A nanobody against a hemerythrin-like protein from Sinorhizobium

The target was a hemerythrin-like domain-containing protein from Sinorhizobium.

Target sequence: MTRQQRAVVWAKPAKEVARRLHPHFVREEEFALPPLSLLGALATGKLAPGMTDVLALTDRLEAELSGMLGEHKEIVAALGDLVAAVKAENMPKYTVFAQKLVLHARTEEEVLYPAAILVGHYVKRVLGR

Starting nanobody, numbered sequentially along the chain: QVQLQESGGGLVQAGGSLTLSCAVSGLIFEIYVMGWFRQAPGKEREFVAAIRTLFGRTYYTDSVKGRFTISRDNAKNTVFLQMNSLKPEDTAVYYCAAALVGPSDRIRYPDSYKYWGQGTQVTVSS

The two are predicted to dock like this:
Amino acid sequence: MTRQQRAVVWAKPAKEVARRLHPHFVREEEFALPPLSLLGALATGKLAPGMTDVLALTDRLEAELSGMLGEHKEIVAALGDLVAAVKAENMPKYTVFAQKLVLHARTEEEVLYPAAILVGHYVKRVLGR
Amino acid sequence: QVQLQESGGGLVQAGGSLTLSCAVSGLIFEIYVMGWFRQAPGKEREFVAAIRTLFGRTYYTDSVKGRFTISRDNAKNTVFLQMNSLKPEDTAVYYCAAALVGPSDRIRYPDSYKYWGQGTQVTVSS
């Protein structure tokens, strides 16, 4: 295979990864990650009535959690396809990229999303009369 | 109590520059979208620019792209609008506004914004 023919083999999996990543990152920015910005204040006992505004975001995260996890599975699968397509070309930088994204997704699932949801539960309990 | 306080408006010649500021208090800045809208006499309020404060993603109406830059300083709860290459059609009252972080396709609508400043006049002479 020529270099140009091998590049064509990669283009479809790479575009699929990009196609899935962008709308997922937009959703994270919209509602999933901003509640974490309250952690510093909450950890030091600083409460403000305006913090209840965060519940619009954390309620949405709880409602859409299974969808967010499904998007992670699809992104991980697309990354696997990309790695398989580039492995014959000995291009290890794409494998490192994929490993970092998988770790990021796992960190969100195991730590960041639960923490954001707990922020909402805590705010509701202490401010949500 | 939420307060949005604009400053930096004034009279400037065409081709000139101004920087608008909006100081925000009484809300958790990082969970909001901050936006700038403008209203010329006899016209409806129109979207200019917005920024998601935590991650810094920005949005612009087409007529200001390349000329205006929205930015923020989260430590100071302040959003800025750098306006360069000003034209007479930029003349308007400019309003700072805040919305809860919401879908990107709704950022351009004034009805999405919960809190508003009183506005600052920008006048661009030819």

All structures and binding effects described here were computed, not measured.

Under the I31W substitution in CDR1, interaction with the target was predicted to be disfavoured. Ile31 had rested against Pro34, Asp53 and Val54 of the target, whereas the tryptophan mutant could not be placed reliably. The indole may have been too large for this site. The starting design remained the template, the best design so far and the basis for the next mutant.

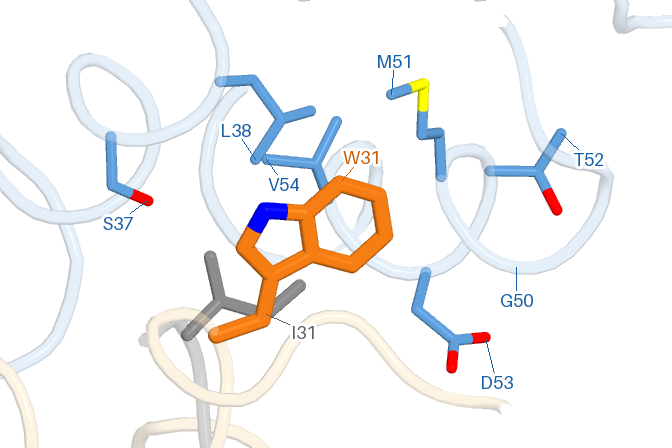
I31W overlaid on the earlier pose, with the old side chain gray, the new one orange and target residues, including Met51, Asp53 and Val54, blue. These views use one predicted model apiece and draw its polar contacts as dashes; the text counts only contacts that most of the models share.

The prediction for V101A, in CDR3, was that it would make binding much stronger. Valine had touched target Glu30 and Leu57, and alanine kept only Leu57. However, binder Leu100 now reached that leucine too, and binder Gly102 formed a hydrogen bond from its backbone to that of target Glu30. The smaller side chain probably let the loop settle closer to the target's helices. This mutant became the template.

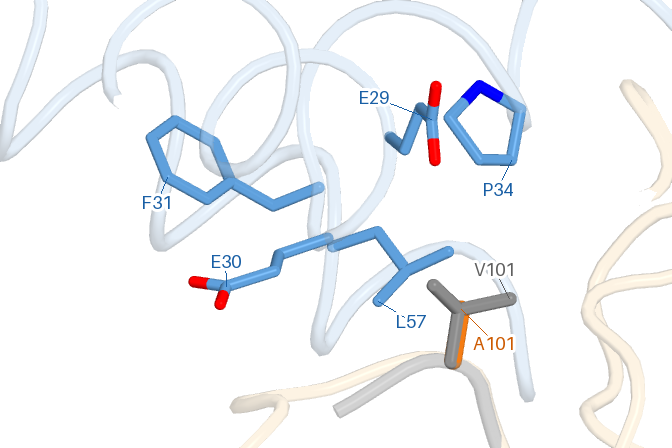
V101A with target Glu30, Pro34 and Leu57.

Following L100M, also in CDR3, the modelled nanobody bound more weakly. Leucine had lain against target Asp53 and Leu57, but methionine met only Asp53. A branched side chain seemed to make the hydrophobic contact with Leu57 better than a flexible, linear one, and leucine was kept.

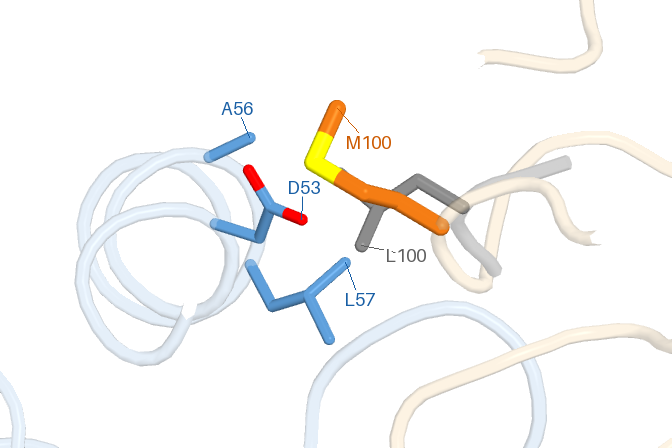
L100M with target Asp53, Ala56 and Leu57.

Compared with the template, Y115H at the end of CDR3 gave stronger predicted binding. Tyrosine had only grazed target Asp53, and histidine made no consistent contact with the target. The salt bridge from binder Lys114 to Asp53 also disappeared, so the contacts did not explain the gain. The template now carried both V101A and Y115H.

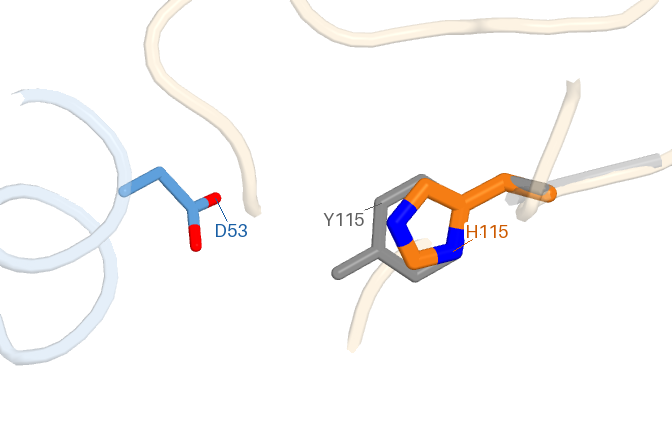
Y115H with target Asp53.

When G102A was applied in CDR3, binding was expected to persist essentially unchanged. Alanine, like glycine, only brushed target Glu30. Elsewhere, binder Arg52 gained a salt bridge to that glutamate, while binder Tyr32 and Leu100 gained packing against target Asp53 and Ala56, respectively. These additions brought no clear advantage, and the substitution was not adopted.

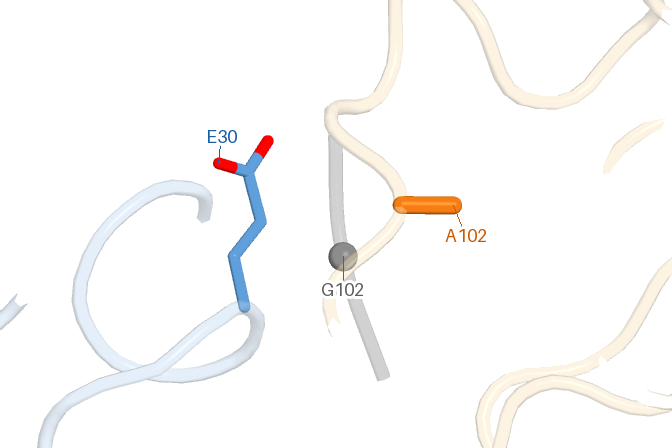
G102A with target Glu30.

With R52G in CDR2, the computed interaction was strongly disfavoured. Arginine had leaned on target Glu30, and glycine held no lasting contact. Binder Leu54 shifted from target Pro34 to Leu33, and the binder's own Glu30 lost touch with target Ser37. Removing the arginine probably cost both packing and a positive charge near an acidic patch, and may have loosened the loop.

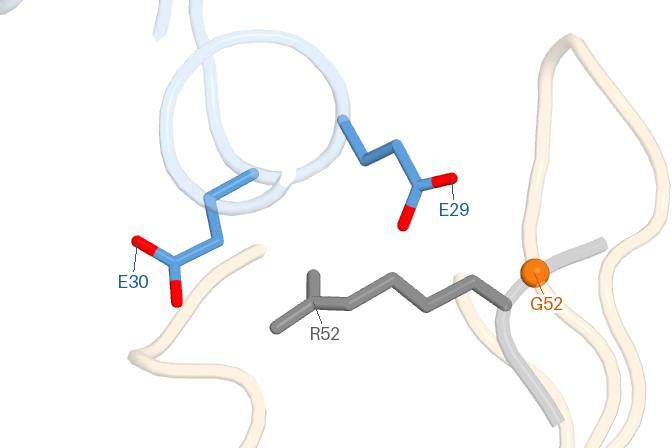
R52G with target Glu29 and Glu30.

R52H, according to the prediction, would also make binding much weaker. Histidine still lay against target Glu30, so the loss of that contact could not account for both results at this position. Arginine's length and charge may have mattered, since histidine is shorter and mostly neutral. Arg52 stayed in the template.

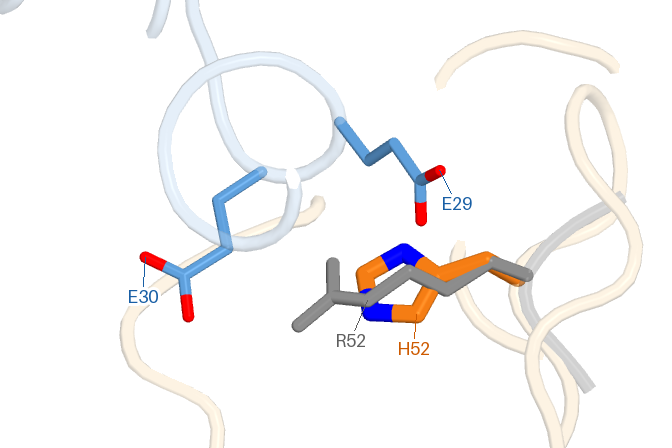
R52H with target Glu29 and Glu30.

After S104D in CDR3, the nanobody was predicted to bind far more weakly. Serine had hydrogen-bonded to target Glu30 through both its backbone and its side chain. Aspartate kept the backbone bond and touched target Val26, but the side-chain bond was gone, and binder Ala101 parted from target Leu57. Replacing a hydroxyl donor with a carboxylate beside a glutamate probably turned attraction into repulsion.

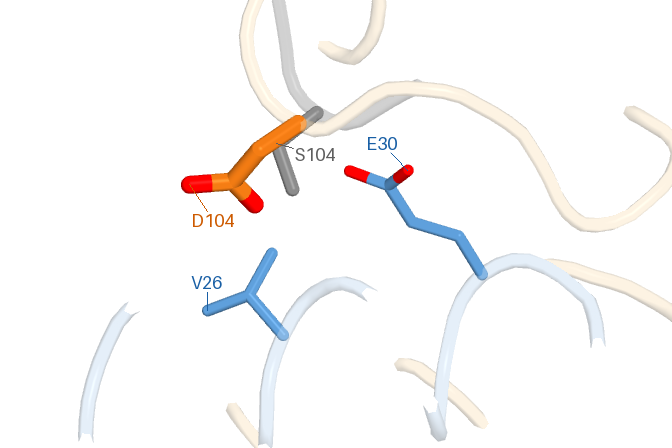
S104D with target Val26 and Glu30.

Relative to the template, S104W was far weaker in computed binding. Tryptophan made only glancing contact with target Glu30 and retained none of serine's hydrogen bonding. Together with the aspartate result, this suggested a need for a small hydrogen-bond donor, and Ser104 was retained.

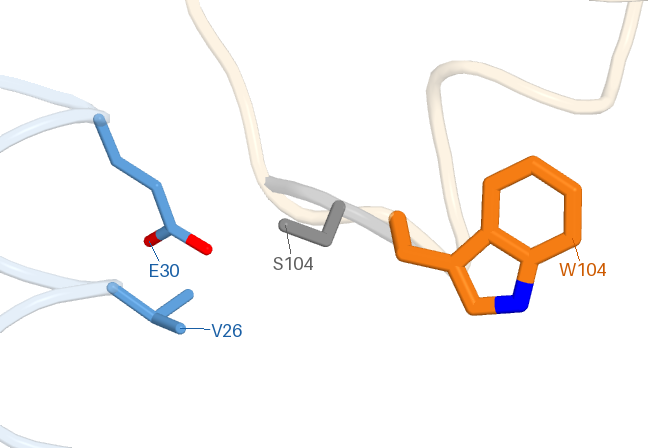
S104W with target Val26 and Glu30.

When L100E was introduced in CDR3, binding was expected to weaken sharply. Glutamate still touched target Asp53, but this brought like charges together, and the contact with target Leu57 was lost. Repulsion probably compounded the loss of hydrophobic packing, and the mutant was set aside.

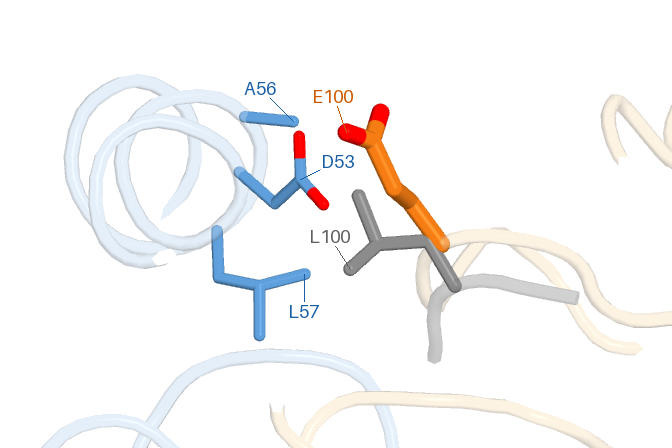
L100E with target Asp53, Ala56 and Leu57.

Under F55Y in CDR2, the modelled interaction was disfavoured. Phenylalanine had spanned target Glu29, Leu33 and Pro34, and tyrosine no longer reached Pro34. The ring may have shifted to accommodate a polar hydroxyl on this partly nonpolar surface. The template kept Phe55.

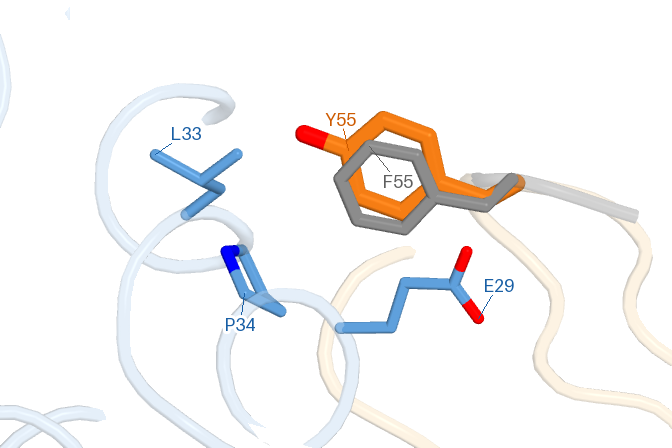
F55Y with target Glu29, Leu33 and Pro34.

As modelled, G102L in CDR3 would make binding much weaker. Leucine, like glycine, scarcely met target Glu30, and binder Ser104 lost its side-chain hydrogen bond to that residue. Since alanine had been tolerated here, the likely cause was the larger side chain disturbing the loop. Glycine remained.

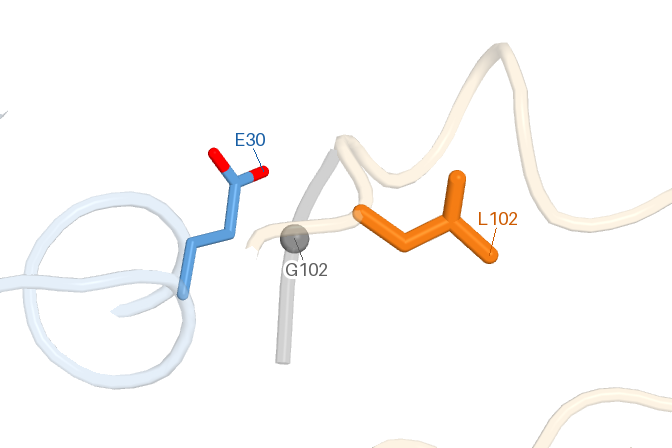
G102L with target Glu30.

Following L100W in CDR3, the nanobody was computed to bind far more weakly. Leucine's fit against target Asp53 and Leu57 gave way to a complex with no dependable arrangement. New contacts could not be assigned, although a poor fit of the broad, rigid indole was plausible.

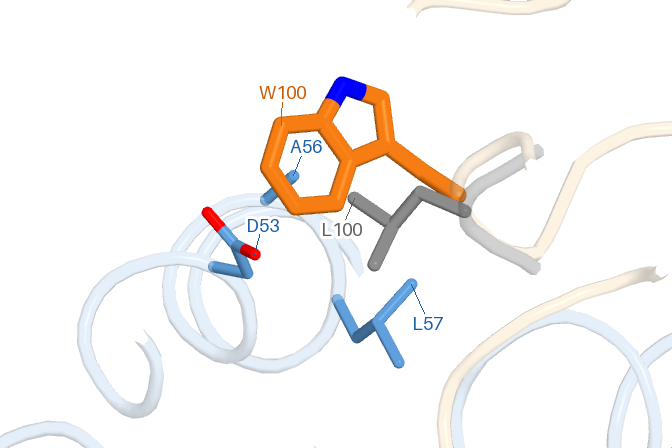
L100W with target Asp53, Ala56 and Leu57.

Set against the template, L100F was also far weaker in predicted binding. Again no reliable placement emerged to replace leucine's contacts with target Asp53 and Leu57. Hydrophobicity alone appeared insufficient here, as neither aromatic residue nor methionine had matched leucine, which was kept.

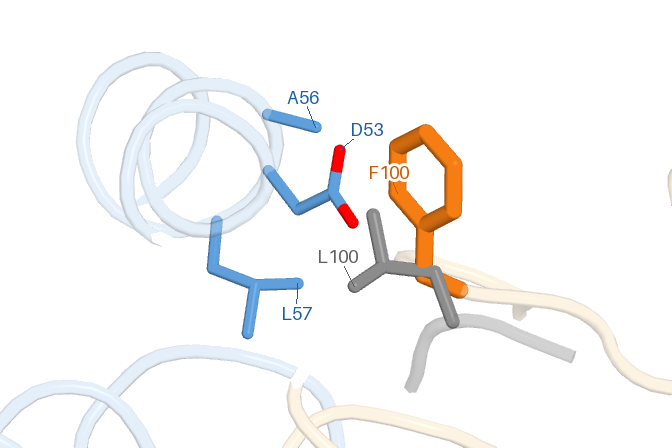
L100F with target Asp53, Ala56 and Leu57.

When R57N was made in CDR2, the hold on the target was expected to weaken greatly. Arginine had lain along target Glu29 and formed a salt bridge with it. Asparagine offered only a hydrogen bond, and binder Ser104 lost its side-chain bond to target Glu30. A short, neutral amide apparently could not stand in for the long, charged side chain.

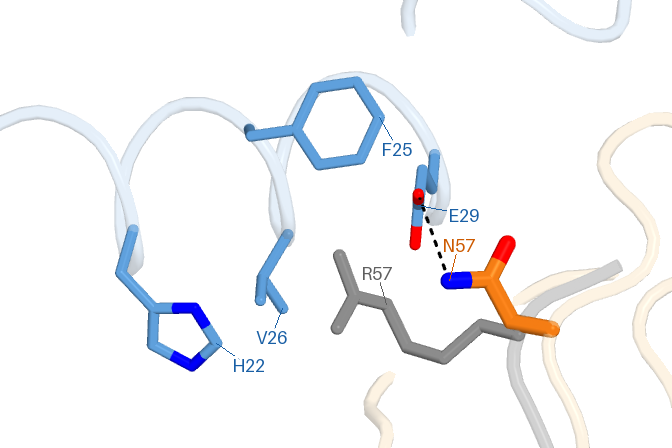
R57N with target His22, Phe25, Val26 and Glu29.

Under R57P, the interaction was predicted to be heavily disfavoured. The substitution removed the arginine that paired with target Glu29, and the mutant's position on the target was uncertain. Like asparagine, proline lacks a positive charge, and its ring may also have strained the CDR2 backbone. The template was left unchanged.

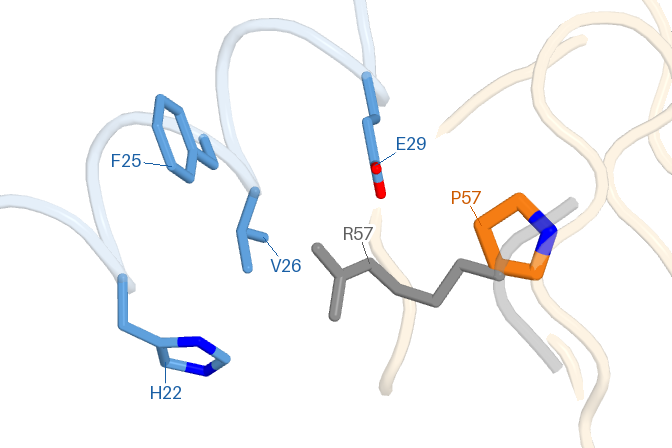
R57P with target His22, Phe25, Val26 and Glu29.

The best design overall carried V101A and Y115H. Its predicted binding was far better than that of the starting nanobody, and its interface was modelled with confidence.

Final sequence: QVQLQESGGGLVQAGGSLTLSCAVSGLIFEIYVMGWFRQAPGKEREFVAAIRTLFGRTYYTDSVKGRFTISRDNAKNTVFLQMNSLKPEDTAVYYCAAALAGPSDRIRYPDSYKHWGQGTQVTVSS

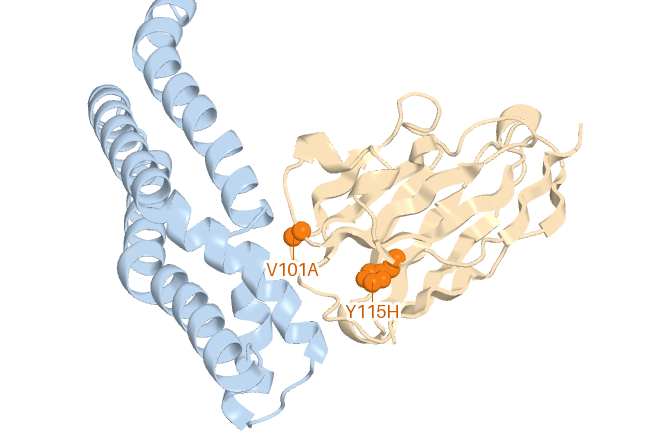
The final complex, with the target pale blue, the binder pale orange and the V101A and Y115H side chains as orange spheres.

The predictions favoured a binder that complemented the target's acidic residues while fitting the nonpolar surface beside them. Target Glu29 and Glu30 were best served by long, positive side chains at binder Arg57 and Arg52 and by the small hydroxyl donor of Ser104. Around target Pro34, Asp53 and Leu57, the preferred binder residues were the unmodified ring of Phe55 and the branched aliphatic Ile31 and Leu100. Binder Ile28, Glu30, Tyr32 and Leu54 also contacted the target but were not varied.

In CDR3, the models favoured alanine at 101, glycine or alanine at 102 and, for reasons the contacts left open, histidine at 115. They argued against added bulk at binder positions 31, 100, 102 and 104, against negative charge facing target Glu30 or Asp53, and against giving up either Arg52 or Arg57.